Designing a minibinder against Giardia ribosomal protein L14

The binder covers the N-terminal loop of Giardia ribosomal protein L14, a neighbouring stretch of strand and part of a loop further along the chain. This surface mixes hydrophobic side chains, charged groups and exposed backbone. All structures and binding effects described here are computed, and none has been measured.

The target sequence is: MSYHRFVEAGRLVYLGDGPDKGKLAVIVDILSTAAVLIDGPTTGVKRQVVSLRWAMLTDQVINISEKPTTEQLKKEIEASPAIDTFMNSVWGKKIQQQRLRAKATFEDMGKIAKLRRERKMAMKRIAMSIK

The starting binder, a helical protein of 94 residues, is: SEEMRQFRLANRANRYIQLLGRAKDPGLQREYKRRIRALIRRLNDEAIVILFQVLRRKPWLVRNPAILRILREAAGRSRSPDVKRAFRELVAAA

A model of the two together, with the target as the first chain:
Amino acid sequence: MSYHRFVEAGRLVYLGDGPDKGKLAVIVDILSTAAVLIDGPTTGVKRQVVSLRWAMLTDQVINISEKPTTEQLKKEIEASPAIDTFMNSVWGKKIQQQRLRAKATFEDMGKIAKLRRERKMAMKRIAMSIK
Amino acid sequence: SEEMRQFRLANRANRYIQLLGRAKDPGLQREYKRRIRALIRRLNDEAIVILFQVLRRKPWLVRNPAILRILREAAGRSRSPDVKRAFRELVAAA
Repeated sequence: MSYHRFVEAGRLVYLGDGPDKGKLAVIVDILSTAAVLIDGPTTGVKRQVVSLRWAMLTDQVINISEKPTTEQLKKEIEASPAIDTFMNSVWGKKIQQQRLRAKATFEDMGKIAKLRRERKMAMKRIAMSIK
Repeated sequence: SEEMRQFRLANRANRYIQLLGRAKDPGLQREYKRRIRALIRRLNDEAIVILFQVLRRKPWLVRNPAILRILREAAGRSRSPDVKRAFRELVAAA
């Protein structure tokens, strides 16, 4: 496929590494040949500089202002279908499935922890009743 | 492939154009201009059209006189009607 995904202001990216791994953000500015400024006010990513190696380019580009503030960018992202379009793609659906699996696993761990506490209290009551 | 090589060259030119647009140091500006011109000379007409289409969405870059001059030179060297049309659309959008 002949997709030309340029590194540019407005490009929606998926963070493959770093503290915000797994989240979406928008390139706000190019700072060097290896680093970009990103911001994701609607996706939980604070404005930060990242290595281009961390940023996986999506096919979505948002029409943004020059050097927008986070507030301006939030409005521009909300006015664009880019995130919704990406989340309905094959890649976006895989991300959603991964998030659902992670949530289910966490809830299962909570159930196991509850059952272990109930067992411990039951054993403690038995031990206390023995003279 | 040659298509992928042209894409990489165009994307690199795009990144230097954006860096030129933010650069304040005259020495850095001269170096970026040199690199941009060298990269654009290696682009085929299709890659130049794609580059112009990307820049069309960034009118603040096109309004920069140094950037506009480089893009105008590139369009002037090309005999492609598609390149000349893409350049006219880029200027009209700015």

In the starting model, binder helix 1 runs across target residues H4 to V7 and D29 to T33. Helix 3 and the loop after it meet target H4, F6, E8 and A9, while helix 4 reaches S65 and E66. Each trial makes one edit to the working design, meaning the best binder so far, and is compared with it.

The first trial, W60Y, is inferior by the score. In helix 4, the binder's tryptophan lies against target S65 and E66, whereas tyrosine reaches only E66. The smaller ring probably covers too little of this loop. Binder R57 also ends up near the like charge of target R11, though its part in the result is unclear.

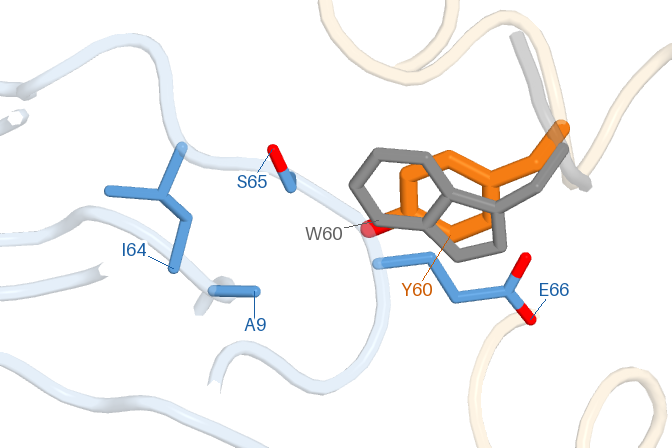
W60Y beside target A9, I64, S65 and E66, with the old side chain in gray, the new one in orange and target residues in blue. The close-ups each come from a single predicted structure, whose polar contacts are dashed; some don't hold up in repeat predictions, and the text doesn't count them.

L19K is predicted to diminish binding sharply. The helix 1 leucine rests on target I30, L31 and S32, and with lysine there the binder cannot be placed reliably. A likely reason is that this largely hydrophobic patch offers little to repay the cost of taking a charged group out of water.

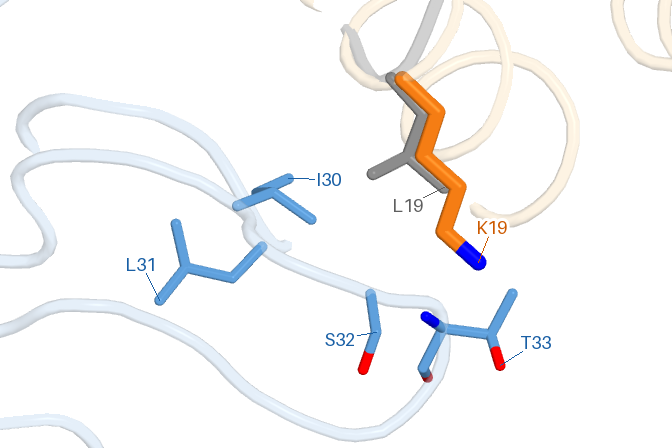
L19K near target I30, L31, S32 and T33, with the variant laid onto the earlier design's pose.

F7I leaves the score about where it was. The phenylalanine, early in binder helix 1, touches target H4, R5 and F6, while isoleucine keeps only H4. The ring's extra contacts seem to contribute little, and the working design stays as it is.

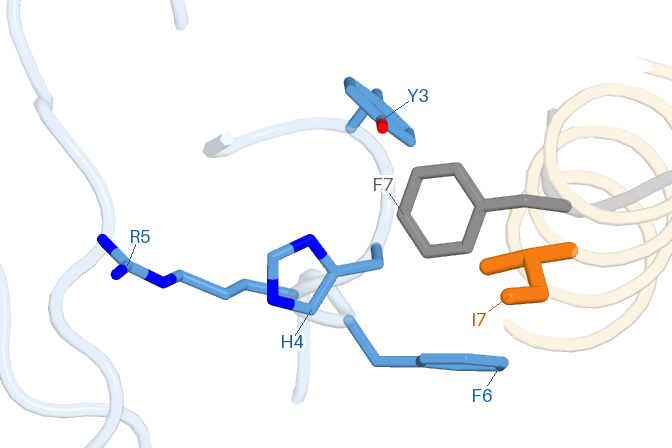
F7I with target Y3, H4, R5 and F6.

With W60R, the design is far inferior by the score. The tryptophan's contacts with target S65 and E66 give way to an uncertain binding arrangement. Arginine might look like a good partner for acidic E66, but the result suggests that a broad ring matters more here than an opposite charge.

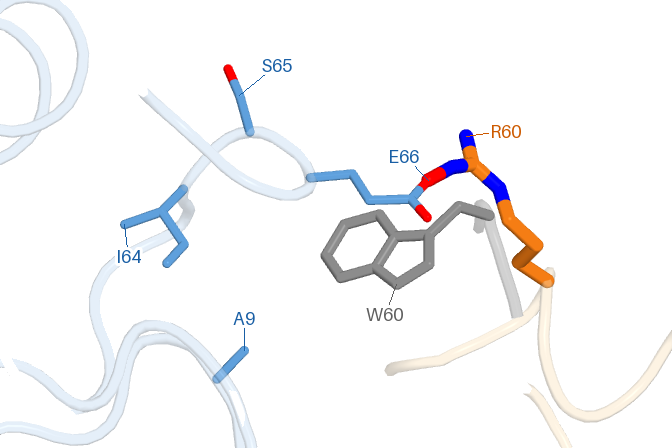
W60R alongside target A9, I64, S65 and E66.

K58E brings a large drop in predicted binding. From the loop after helix 3, the binder's lysine forms a salt bridge with target E8, hydrogen bonds to the backbone of A9 and nestles against both. Glutamate makes no consistent contact, and the binder sits differently on the target. Repulsion from E8 and the loss of a hydrogen bond donor are plausible causes.

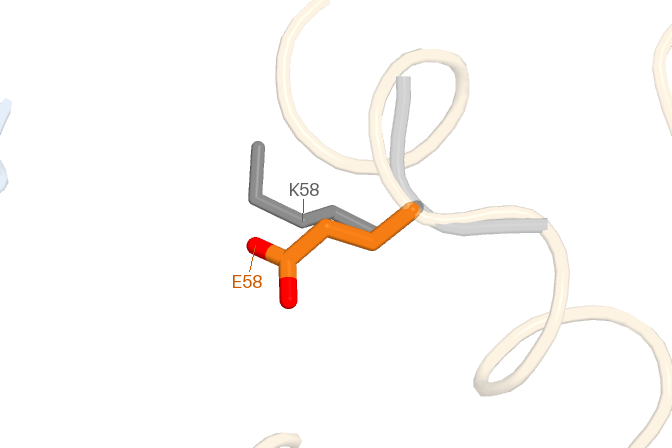
K58E, with the old binder laid onto the new pose.

W60K also proves far inferior by the score. As with arginine, no dependable model of the complex emerges. A thin, flexible lysine presumably cannot replace the flat surface that tryptophan presents to target S65 and E66.

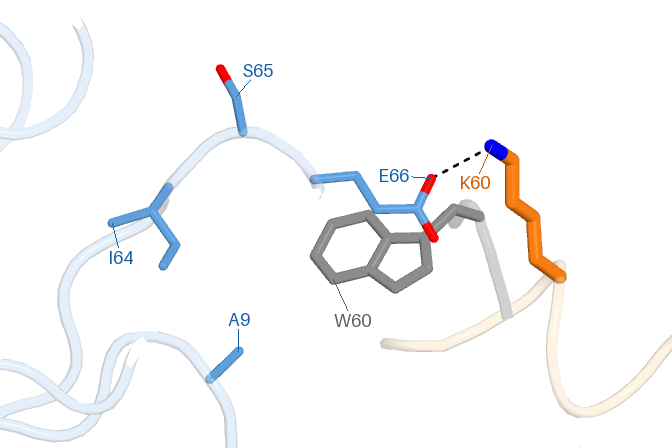
W60K next to target A9, I64, S65 and E66.

R57I is expected to diminish binding greatly. The helix 3 arginine makes a salt bridge with target E8, and without it the binder's position becomes uncertain. Isoleucine is short and nonpolar, so it probably leaves the acid without a partner it needs.

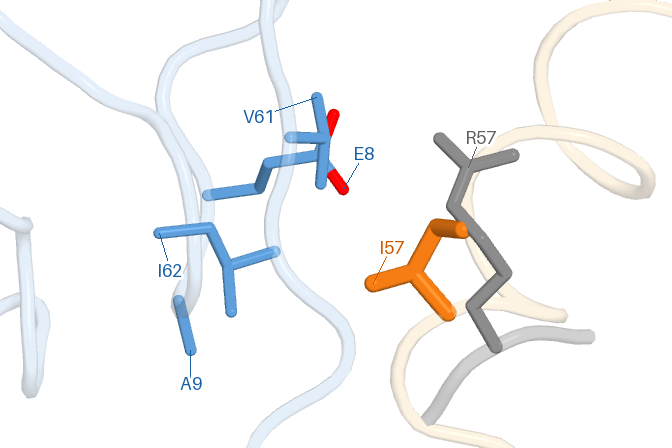
R57I near target E8, A9, V61 and I62, with the variant laid onto the earlier design's pose.

K58H is predicted to boost binding. Histidine gives up the lysine's salt bridge and its bond to the A9 backbone, but hydrogen bonds to target E8 and still fits against E8 and A9. A compact polar ring may suit this spot, with binder R57 already supplying a positive charge. R57 again lies near target R11, so that approach is evidently tolerable. K58H joins the working design.

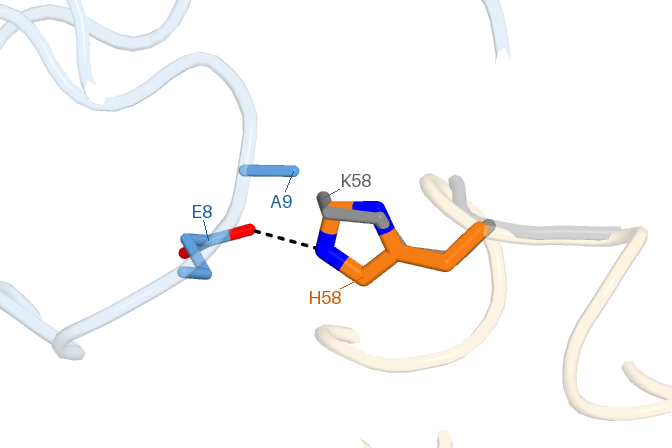
K58H with target E8 and A9.

R22Q makes no appreciable difference to the score. In helix 1, the arginine pairs with target D29 and touches L31, while glutamine hydrogen bonds to the backbone of I30. Either the new bond compensates or the salt bridge is worth little. The edit is not kept.

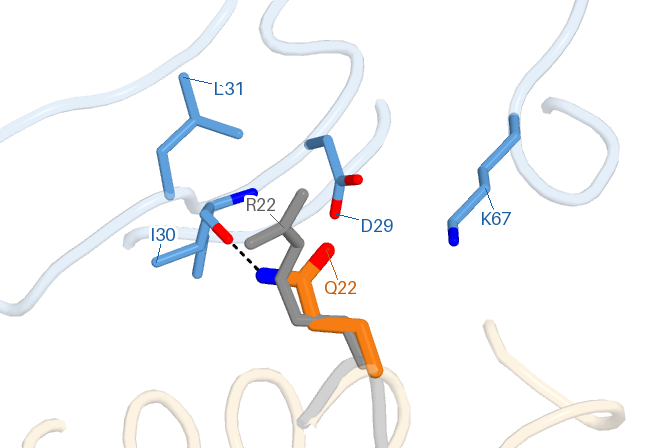
R22Q among target D29, I30, L31 and K67.

R15I comes out superior by the score. At this helix 1 position, arginine touches only target V7, whereas isoleucine reaches V7, I30 and T33. The branched hydrophobic side chain appears to fit well between the target's N-terminal loop and its strand, where the arginine's charge has no partner. The edit is carried forward.

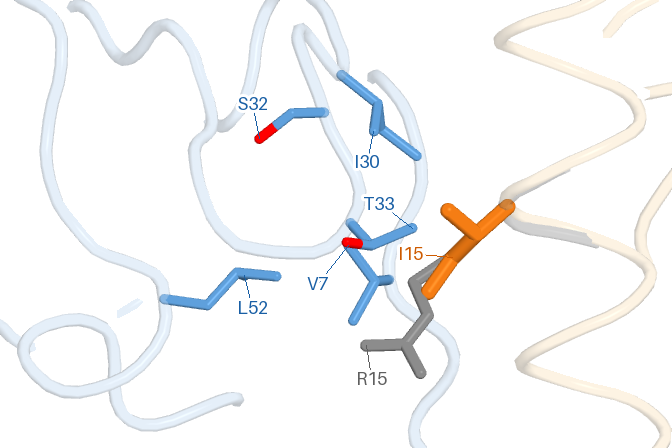
R15I with target V7, I30, S32, T33 and L52.

Predicted binding is essentially unchanged by F7V. In the working design as now modelled, the phenylalanine spans target Y3 through F6, and valine retains just Y3 and F6. A smaller hydrophobic residue again seems adequate, but the phenylalanine stays.

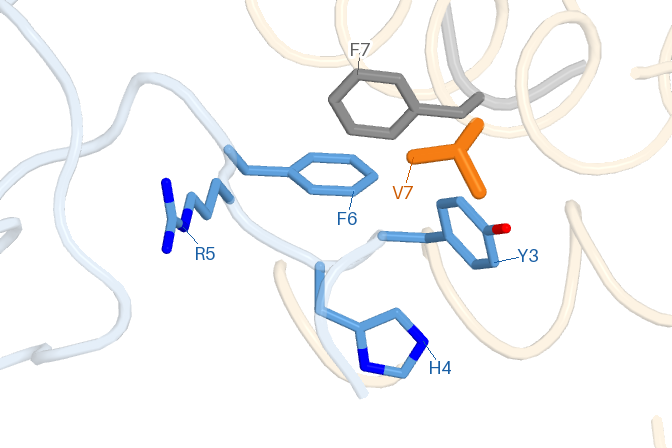
F7V beside target Y3, H4, R5 and F6.

For N14A, the prediction is a boost in binding. The helix 1 asparagine touches target F6 and hydrogen bonds to the backbone of V7, and alanine keeps only the F6 contact. However, binder Q18 now hydrogen bonds to the backbone of both V7 and A9, while binder I15 loses touch with T33. The smaller side chain may make room for Q18, and alanine also favors helices. N14A becomes part of the working design.

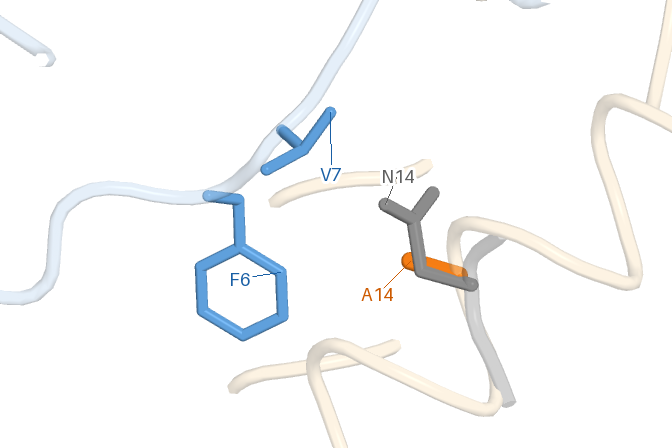
N14A with target F6 and V7.

R22T scores about level with the working design. Threonine exchanges the salt bridge to target D29 for contact and a hydrogen bond with target K67, and binder I15 regains T33. Together with the glutamine result, this suggests that the salt bridge is replaceable. Arginine is retained.

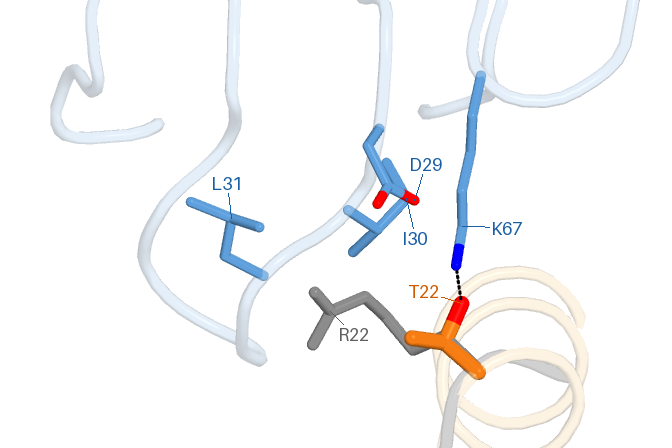
R22T near target D29, I30, L31 and K67.

F7L neither boosts nor diminishes predicted binding to any clear degree. Leucine touches target Y3 in place of H4, R5 and F6, and binder N11 picks up a hydrogen bond to the backbone of R5. The contacts here seem able to rearrange at little cost, and the edit is set aside.

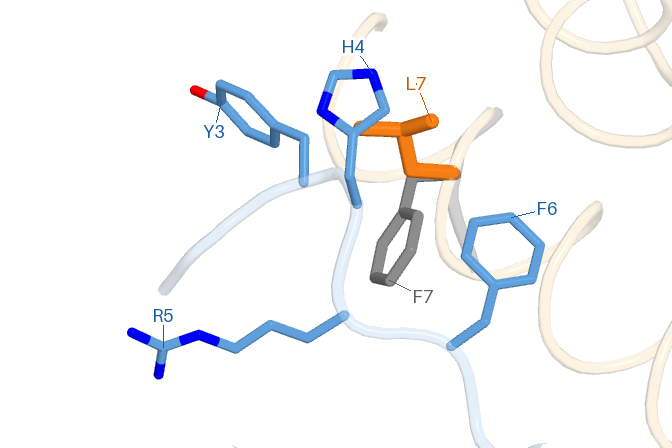
F7L alongside target Y3, H4, R5 and F6.

I50S has little effect on the score. The helix 3 isoleucine leans on target F6, which serine only grazes. Several other binder residues surround that ring, which may explain why this contact can be spared. The working design keeps isoleucine.

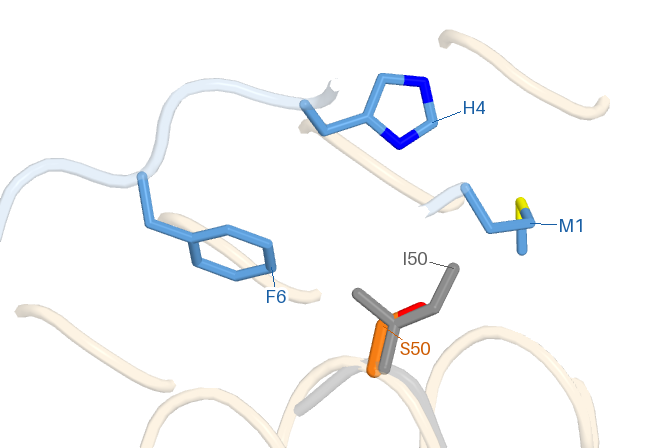
I50S with target M1, H4 and F6.

R22Y is predicted to diminish binding. Tyrosine drops the salt bridge with target D29 and lies against K67, while binder H58 loses its packing against target E8. Glutamine and threonine give up the same salt bridge without a penalty, so the likelier cause is that the bulky ring disturbs the wider fit. The edit is discarded.

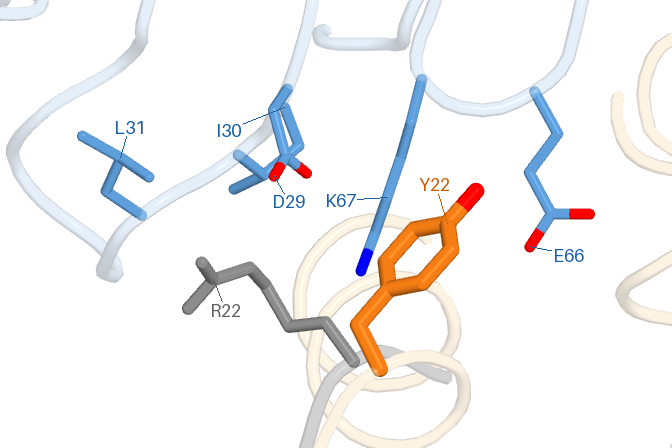
R22Y among target D29, I30, L31, E66 and K67.

The best design overall carries N14A, R15I and K58H. It is far superior to the start by the score, and its interface is predicted with confidence.

Its sequence is: SEEMRQFRLANRAAIYIQLLGRAKDPGLQREYKRRIRALIRRLNDEAIVILFQVLRRHPWLVRNPAILRILREAAGRSRSPDVKRAFRELVAAA

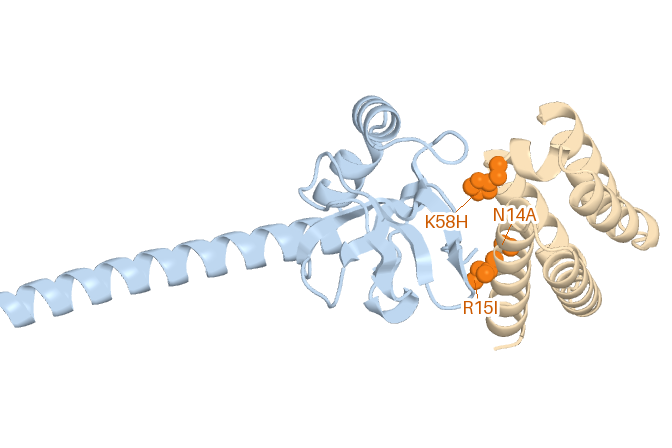
The final complex, with the target in pale blue, the binder in pale orange and the side chains that differ from the start as orange spheres.

Against this target, the predictions favor hydrophobic binder residues over V7 and the I30 to S32 strand, namely isoleucine at 15 and leucine at 19. They favor alanine at 14 beside target F6, with binder Q18 bonding to the nearby target backbone. Target E8 is best served by arginine at 57 and histidine at 58, and the S65 and E66 loop by the broad ring of tryptophan at 60.

Binder position 7 accepts several hydrophobic residues, 50 tolerates serine, and 22 takes arginine, glutamine or threonine. The changes to avoid are lysine at 19, a nonpolar replacement at 57, an acid at 58, tyrosine at 22, and a smaller ring or a positive side chain at 60.